Student: The target is a DNA-directed DNA polymerase from Pseudomonadota, perhaps only one domain of it, and the binder is a nanobody. One glutamate catches my eye, in the middle of an acidic stretch of target helix. What faces it? Here are the sequences, numbered straight along each chain.

Target: MRYVVLDTETTGLNVDDGHRVIEIGCVEIENRSLTGREYHQKINPVREVDKGAEEIHGMNAAQLKIYPKFEGIVEEFIEFIEGATLIIHNAEFDKGFLDAELTRAGKCELNEICNKIIDSLKLARELHPMKKASLDALCIRGRY
Starting nanobody: EVQLVESGGGLVQAGGSLRLSCVASGITSSKIRLAWYRQPPGNERDWVATITNRFTSYADSVKGRFTVSRDNAKNTLYLQMNSLEPEDTATYYCWDLTSEIWGQGTLVTVSS

Tutor: That glutamate is the target's Glu76, and the binder's Arg33, in CDR1, faces it with a salt bridge while also hydrogen-bonding to the target's Gln41. Nearby in CDR2, Arg54 pairs with target Glu79, and Phe55 lies over Glu75, Glu76 and Glu79. At the other end, CDR3's Trp95 rests on target Tyr67 and Pro68, and Glu100 hydrogen-bonds to Tyr67. From the framework, Glu44 pairs with target Lys65. Keep in mind that these structures, and every outcome we discuss, are computed; nothing has been measured.

Student: Take the first variant, then: threonine in place of Arg33, histidine in place of Phe55 and asparagine in place of Thr56.

Tutor: It is predicted to be deleterious, so the starting design stays. Arg33 had its salt bridge to Glu76 and its hydrogen bond to Gln41; the variant has no reliable modelled placement, so no new contacts can be read. Threonine is short and uncharged, which probably costs the Glu76 pairing, but the three edits are not separated.

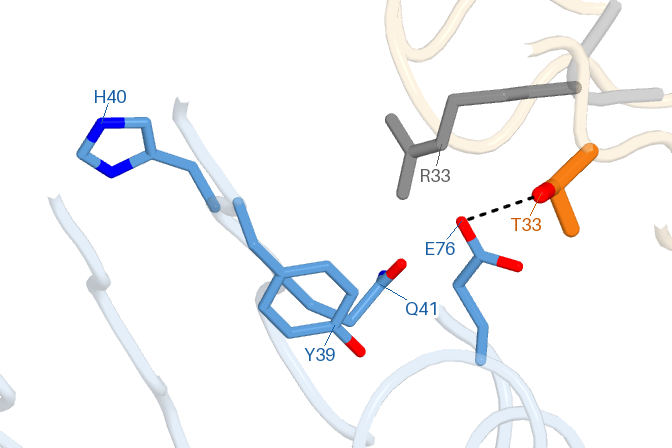
Threonine (orange) in place of the binder's Arg33 (gray), near the target's Tyr39, His40, Gln41 and Glu76 (blue). These views use one predicted model apiece and draw its polar contacts as dashes; only those that persist from model to model count as bonds in the text.

Student: What about glutamate in place of Ser30, lysine in place of Arg54 and threonine in place of Phe55?

Tutor: The modelled interface improves, and all three edits are carried forward. Lys54 keeps the salt bridge to the target's Glu79. Thr55 touches only Glu75, where Phe55 covered three glutamates, while the binder's unchanged Thr52 now meets Glu76. Residue 30, in CDR1, has no steady target contact before or after. One inference is that a small polar side chain suits this charged surface better than a greasy ring.

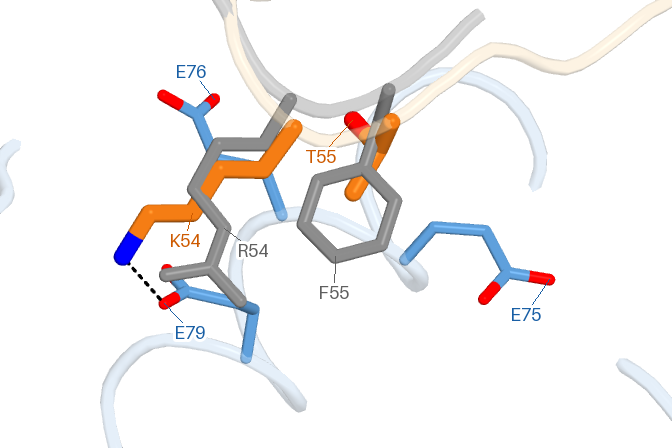
Threonine in place of Phe55 and lysine in place of Arg54, beside the target's Glu75, Glu76 and Glu79.

Student: Now lysine in place of Arg33, tyrosine in place of Lys54, serine in place of Thr56 and phenylalanine in place of Leu97.

Tutor: Strongly deleterious, according to the prediction; the best design so far is unchanged. The model no longer settles on a way for this variant to sit. At stake were Arg33's contacts with Gln41 and Glu76, Lys54's salt bridge to Glu79, and Leu97's packing on target Pro68 from CDR3. Tyrosine carries no positive charge for Glu79, a likely part of the loss, though four edits came together.

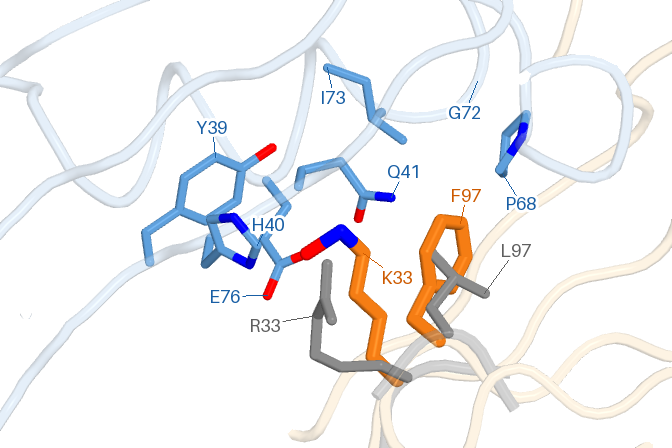
Lysine in place of Arg33 and phenylalanine in place of Leu97, near target residues including Gln41, Pro68 and Glu76.

Student: A single edit next: valine in place of Thr50, in CDR2.

Tutor: This one is predicted to be beneficial, and it is kept. Because it stands alone, the gain belongs to it. Thr50 gave a hydrogen bond to the backbone of the target's Gly72; Val50 only grazes Pro68 and Gly72. Elsewhere, the binder's Asp46 gains a salt bridge to Lys69, Trp47 reaches Lys69, and Thr55 now also packs on Glu76. Valine's nonpolar side chain probably sits more comfortably beside proline and glycine.

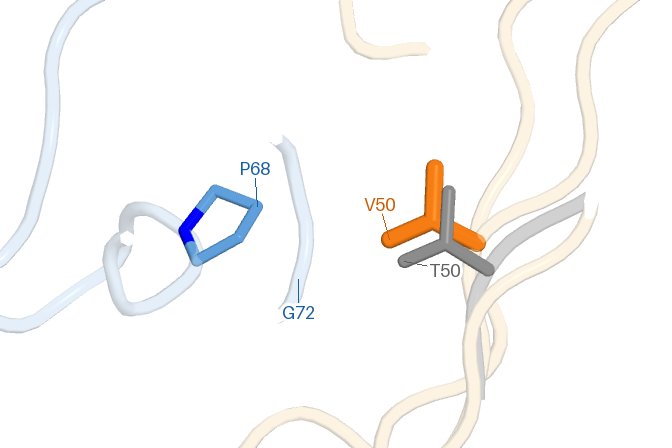
Valine in place of Thr50, next to the target's Pro68 and Gly72.

Student: Suppose tyrosine replaces Arg33, phenylalanine replaces Thr52, arginine replaces Lys54 and threonine replaces Ser57.

Tutor: The modelled interface deteriorates badly, and the edits are dropped. Arg33 loses its charge here, Thr52 had packed on Glu76, and Ser57 on Gly72; none of the replacements has a dependable position. Arginine at 54 keeps the charge that suits Glu79, so the missing charge at 33 is a likelier contributor, though unproven.

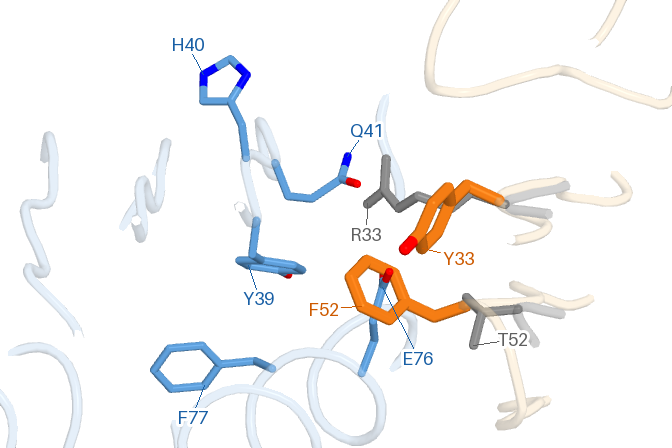
Phenylalanine in place of Thr52 and tyrosine in place of Arg33, laid onto the earlier design's pose near the target's Gln41 and Glu76.

Student: And lysine in place of Thr52, tyrosine in place of Thr55, asparagine in place of Ser57, with tyrosine in place of Trp95?

Tutor: Again strongly deleterious by prediction, so the best design so far stands. Thr55 had spread over the three glutamates, and Trp95 had covered the target's Ile66 and Tyr67; in the variant no placement can be trusted. Tyrosine is smaller than tryptophan and may cover that patch less fully. The joint result cannot say which edit matters most.

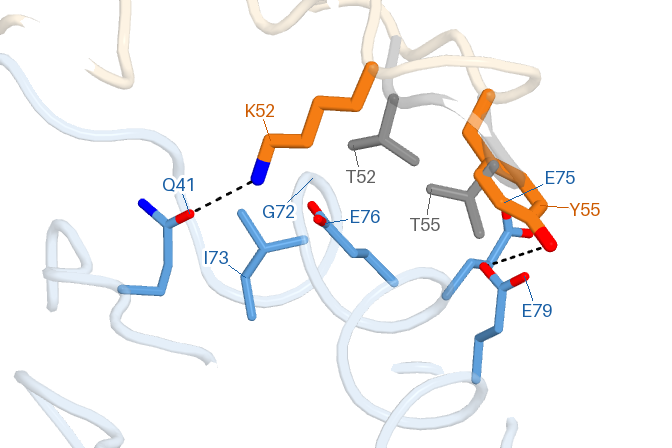
Tyrosine in place of Thr55 and lysine in place of Thr52, near the target's Glu75, Glu76 and Glu79.

Student: Staying in CDR2: histidine in place of Lys54, asparagine in place of Thr55 and lysine in place of Thr56.

Tutor: The variant is predicted to be much worse and is set aside. Lys54 had paired with Glu79, despite sitting near the target's like-charged Arg37, and Thr55 had packed on all three glutamates. Thr56 merely brushed Glu75. Histidine is usually mostly uncharged, so it probably answers Glu79 less well, but its companions share the blame.

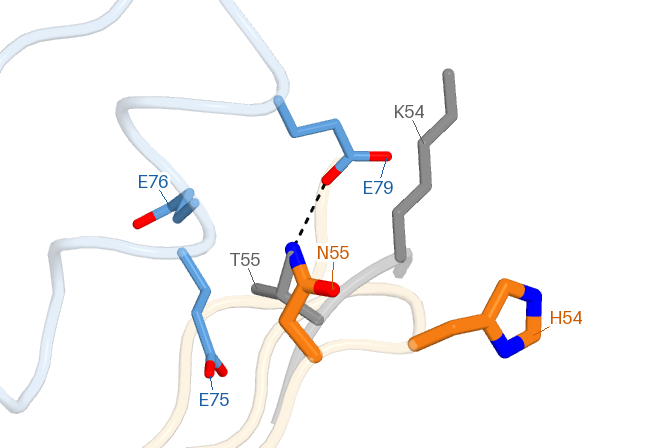
Asparagine in place of Thr55 and histidine in place of Lys54, beside the target's Glu75, Glu76 and Glu79.

Student: How does lysine in place of Arg33 fare with proline in place of Leu97 and tyrosine in place of Glu100?

Tutor: Very poorly: the prediction is strongly deleterious, and nothing is carried over. Arg33 had its two polar partners, Leu97 lightly touched Gln41 and Pro68, and Glu100 hydrogen-bonded to the target's Tyr67. The variant's pose is too uncertain to show what replaces them. Tyrosine is bulkier than glutamate and may crowd Tyr67, though that effect is not isolated.

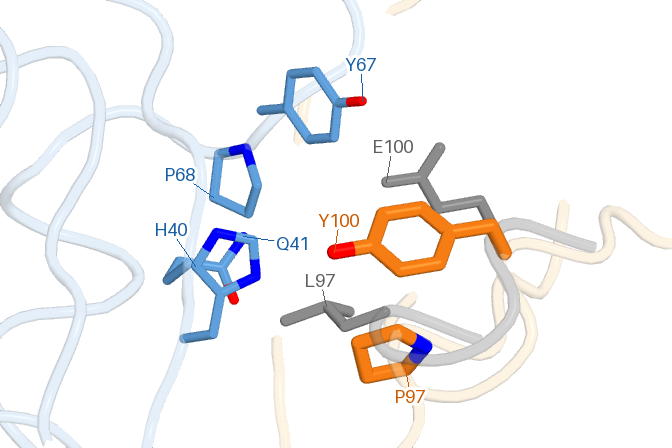
Tyrosine in place of Glu100 and proline in place of Leu97, laid onto the earlier design's pose near the target's Gln41, Tyr67 and Pro68.

Student: Next, asparagine in place of Lys31, phenylalanine in place of Ala59, methionine in place of Leu97 and asparagine in place of Thr98.

Tutor: Here the modelled interface improves, and the four edits join the best design so far. Only residue 97 meets the target: Met97 keeps the light touches on Gln41 and Pro68 and adds one on Ile73. Methionine's length may help it reach, but that is a small change, and the contacts do not really account for the gain.

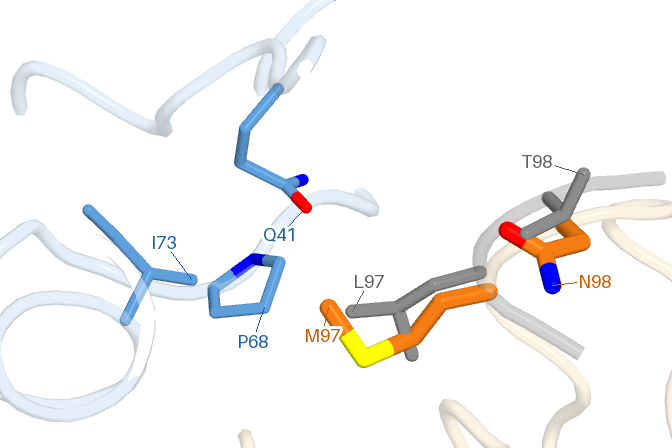
Methionine in place of Leu97 and asparagine in place of Thr98, near the target's Gln41, Pro68 and Ile73.

Student: Then leucine in place of Ser29, methionine in place of Leu34 and alanine in place of Phe59.

Tutor: Predicted to be deleterious, so Phe59 and the others remain. None of the three positions steadily touches the target, with either side chain. Val50 even packs more firmly on Gly72, so the contacts leave this result unexplained.

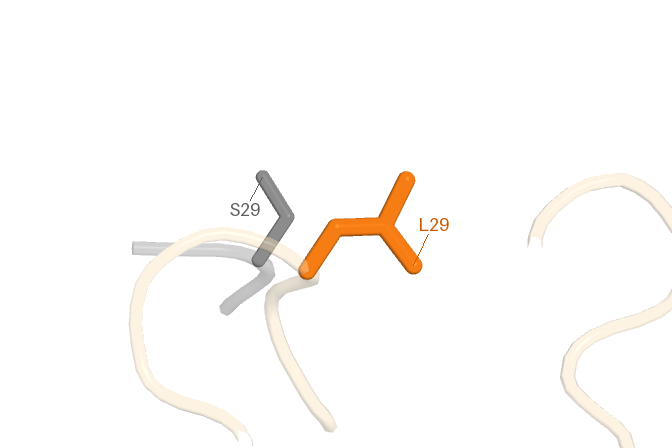
Leucine in place of Ser29, with no target residue close enough to be drawn.

Student: What if histidine replaces Thr55, alanine replaces Phe59 and leucine replaces Met97?

Tutor: The modelled interface deteriorates sharply, and the variant is not kept. This time the pose is readable: His55 holds on to Glu75 but loses the packing on Glu76 and Glu79. Leu97 brushes the same target residues as Met97. Histidine's larger ring may fit less well than threonine, yet the other two edits could contribute.

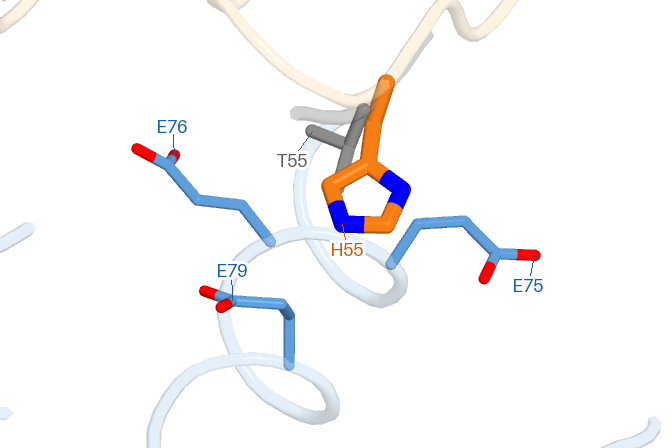
Histidine in place of Thr55, beside the target's Glu75, Glu76 and Glu79.

Student: Leucine in place of Ser29 returns, now with alanine in place of Ile32 and proline in place of Asn53.

Tutor: This combination is predicted to be beneficial and becomes the best design so far. None of the edited residues, two in CDR1 and one in CDR2, steadily touches the target. What changes is Val50, which now packs properly on Pro68 and Gly72. How the edits bring that about, the contacts do not show.

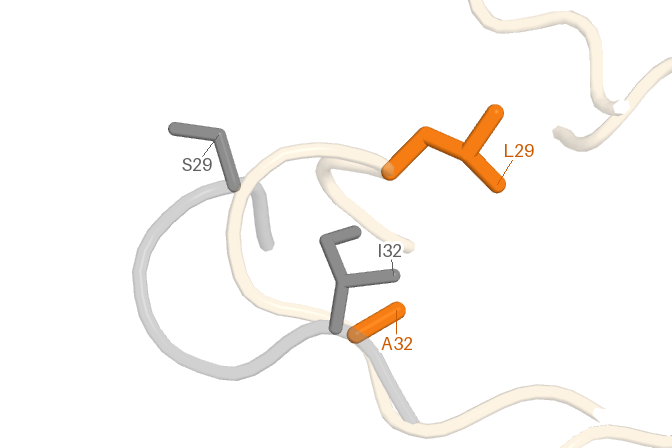
Leucine in place of Ser29 and alanine in place of Ile32, with the old binder laid onto the new pose and no target residue close enough to be drawn.

Student: Consider threonine in place of Ser57, glutamate in place of Phe59 and aspartate in place of Trp95.

Tutor: Strongly deleterious, the model predicts, and the edits are discarded. Thr57 still packs on Gly72, and residue 59 touches nothing on the target either way. Trp95, however, had covered Ile66, Tyr67 and Pro68, and Asp95 reaches none of them; the binder's Tyr37 also loses its packing on Ile66. A small, charged side chain is probably a poor substitute on this greasy patch.

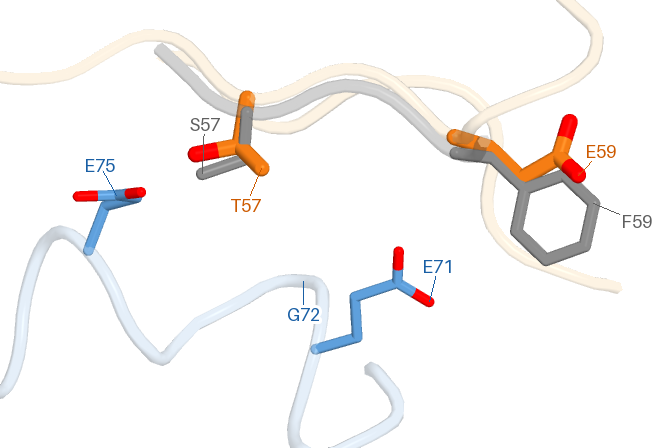
Threonine in place of Ser57 and glutamate in place of Phe59, near the target's Glu71, Gly72 and Glu75.

Student: And histidine in place of Arg33, arginine in place of Val50, aspartate in place of Thr52 and tyrosine in place of Ser57?

Tutor: The prediction is far worse, leaving the best design so far in place. The old side chains met Gln41 and Glu76 (Arg33), Pro68 and Gly72 (Val50), Glu76 (Thr52) and Gly72 (Ser57). No trustworthy arrangement replaces them. Aspartate would bring negative charge towards Glu76, a plausible source of repulsion among several possible causes.

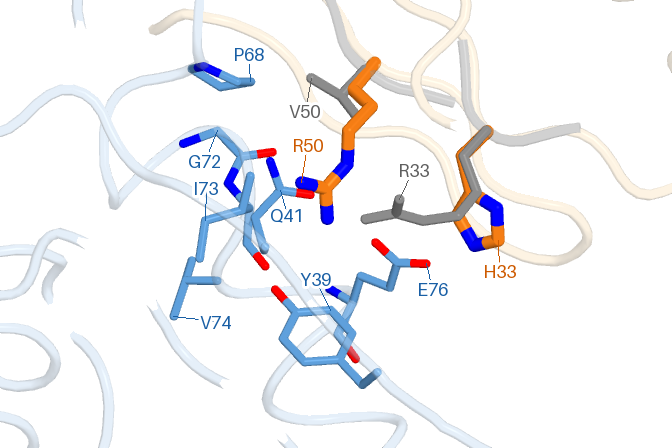
Arginine in place of Val50 and histidine in place of Arg33, laid onto the earlier design's pose near the target's Gln41, Pro68, Gly72 and Glu76.

Student: One edit alone: aspartate in place of Thr28, in CDR1.

Tutor: It is predicted to be neutral, and Thr28 is retained. Neither side chain has a steady contact with the target, which fits the lack of any clear effect.

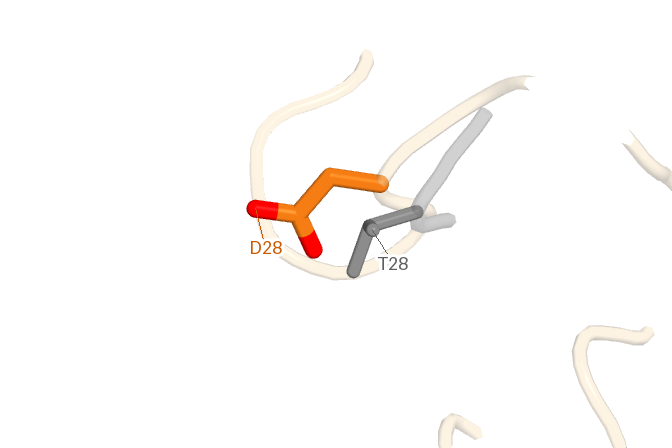
Aspartate in place of Thr28, with no target residue close enough to be drawn.

Student: Try phenylalanine in place of Leu29, histidine in place of Thr55, glutamate in place of Ser57 and alanine in place of Phe59.

Tutor: The modelled interface deteriorates greatly, so these edits go no further. Thr55's packing on the glutamates and Ser57's on Gly72 give way to an unreliable pose. Glu57 would add negative charge beside an already acidic helix, which probably hurts, but it is one edit of four.

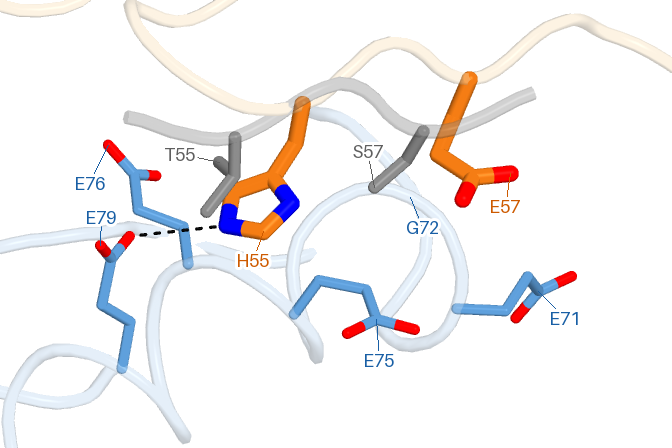
Histidine in place of Thr55 and glutamate in place of Ser57, near the target's Glu71, Gly72, Glu75, Glu76 and Glu79.

Student: Histidine in place of Arg33 again, with glycine in place of Ser57 and methionine in place of Trp95?

Tutor: Strongly deleterious once more in the prediction, and the best design so far is untouched. Arg33's polar contacts and Trp95's cover over Ile66, Tyr67 and Pro68 are both put at risk, and the variant's placement is unclear. Methionine is nonpolar but lacks tryptophan's broad aromatic surface, a likely weakness here.

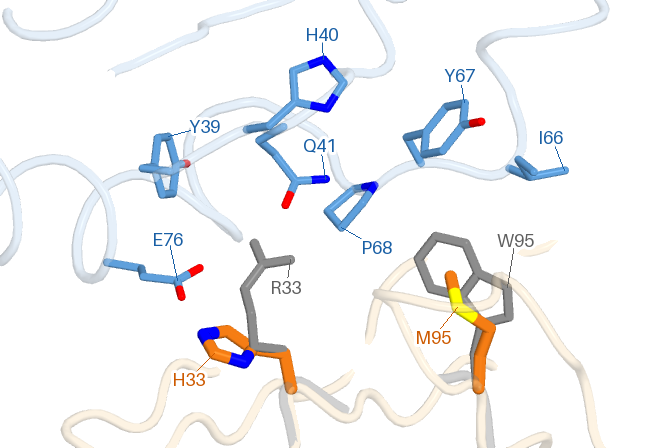
Histidine in place of Arg33 and methionine in place of Trp95, laid onto the earlier design's pose near target residues including Gln41, Tyr67 and Glu76.

Student: Which design is the overall best, then?

Tutor: The one that gained Leu29, Ala32 and Pro53, on top of the edits kept before it. It is predicted to be far better than the start.

Final nanobody: EVQLVESGGGLVQAGGSLRLSCVASGITLENARLAWYRQPPGNERDWVAVITPKTTSYFDSVKGRFTVSRDNAKNTLYLQMNSLEPEDTATYYCWDMNSEIWGQGTLVTVSS

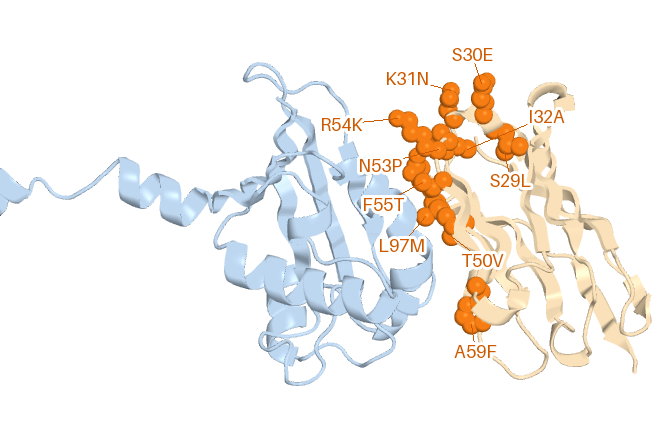
The whole final complex, with the target in pale blue, the binder in pale orange and the side chains that differ from the start as orange spheres.

Student: So what does this target want from a binder?

Tutor: The predictions favor matching its two surfaces. On the acidic helix, they favor arginine at 33 for Glu76 and Gln41: threonine, lysine, tyrosine and histidine all sit in losing variants, though always with other edits. Position 54 wants positive charge for Glu79; lysine serves in the best design, and arginine served at the start. At 55, small threonine does better than the bulkier or different side chains tried, and threonine at 52 and serine at 57 are the safer choices, again judged only from combined edits.

On the patch formed by Ile66, Tyr67 and Pro68, keep tryptophan at 95; tyrosine, aspartate and methionine all appear in poor variants. Glu100 supports it through Tyr67. Valine at 50 has the clearest backing, since it was tested alone. Framework residues Glu44 and Asp46 answer the target's Lys65 and Lys69, but neither was varied.

Avoid adding negative charge near the glutamates or giving up the broad aromatic cover at 95. And do not ignore residues away from the interface: phenylalanine at 59 is in the best design, and variants that remove it do worse, for reasons the contacts do not reveal.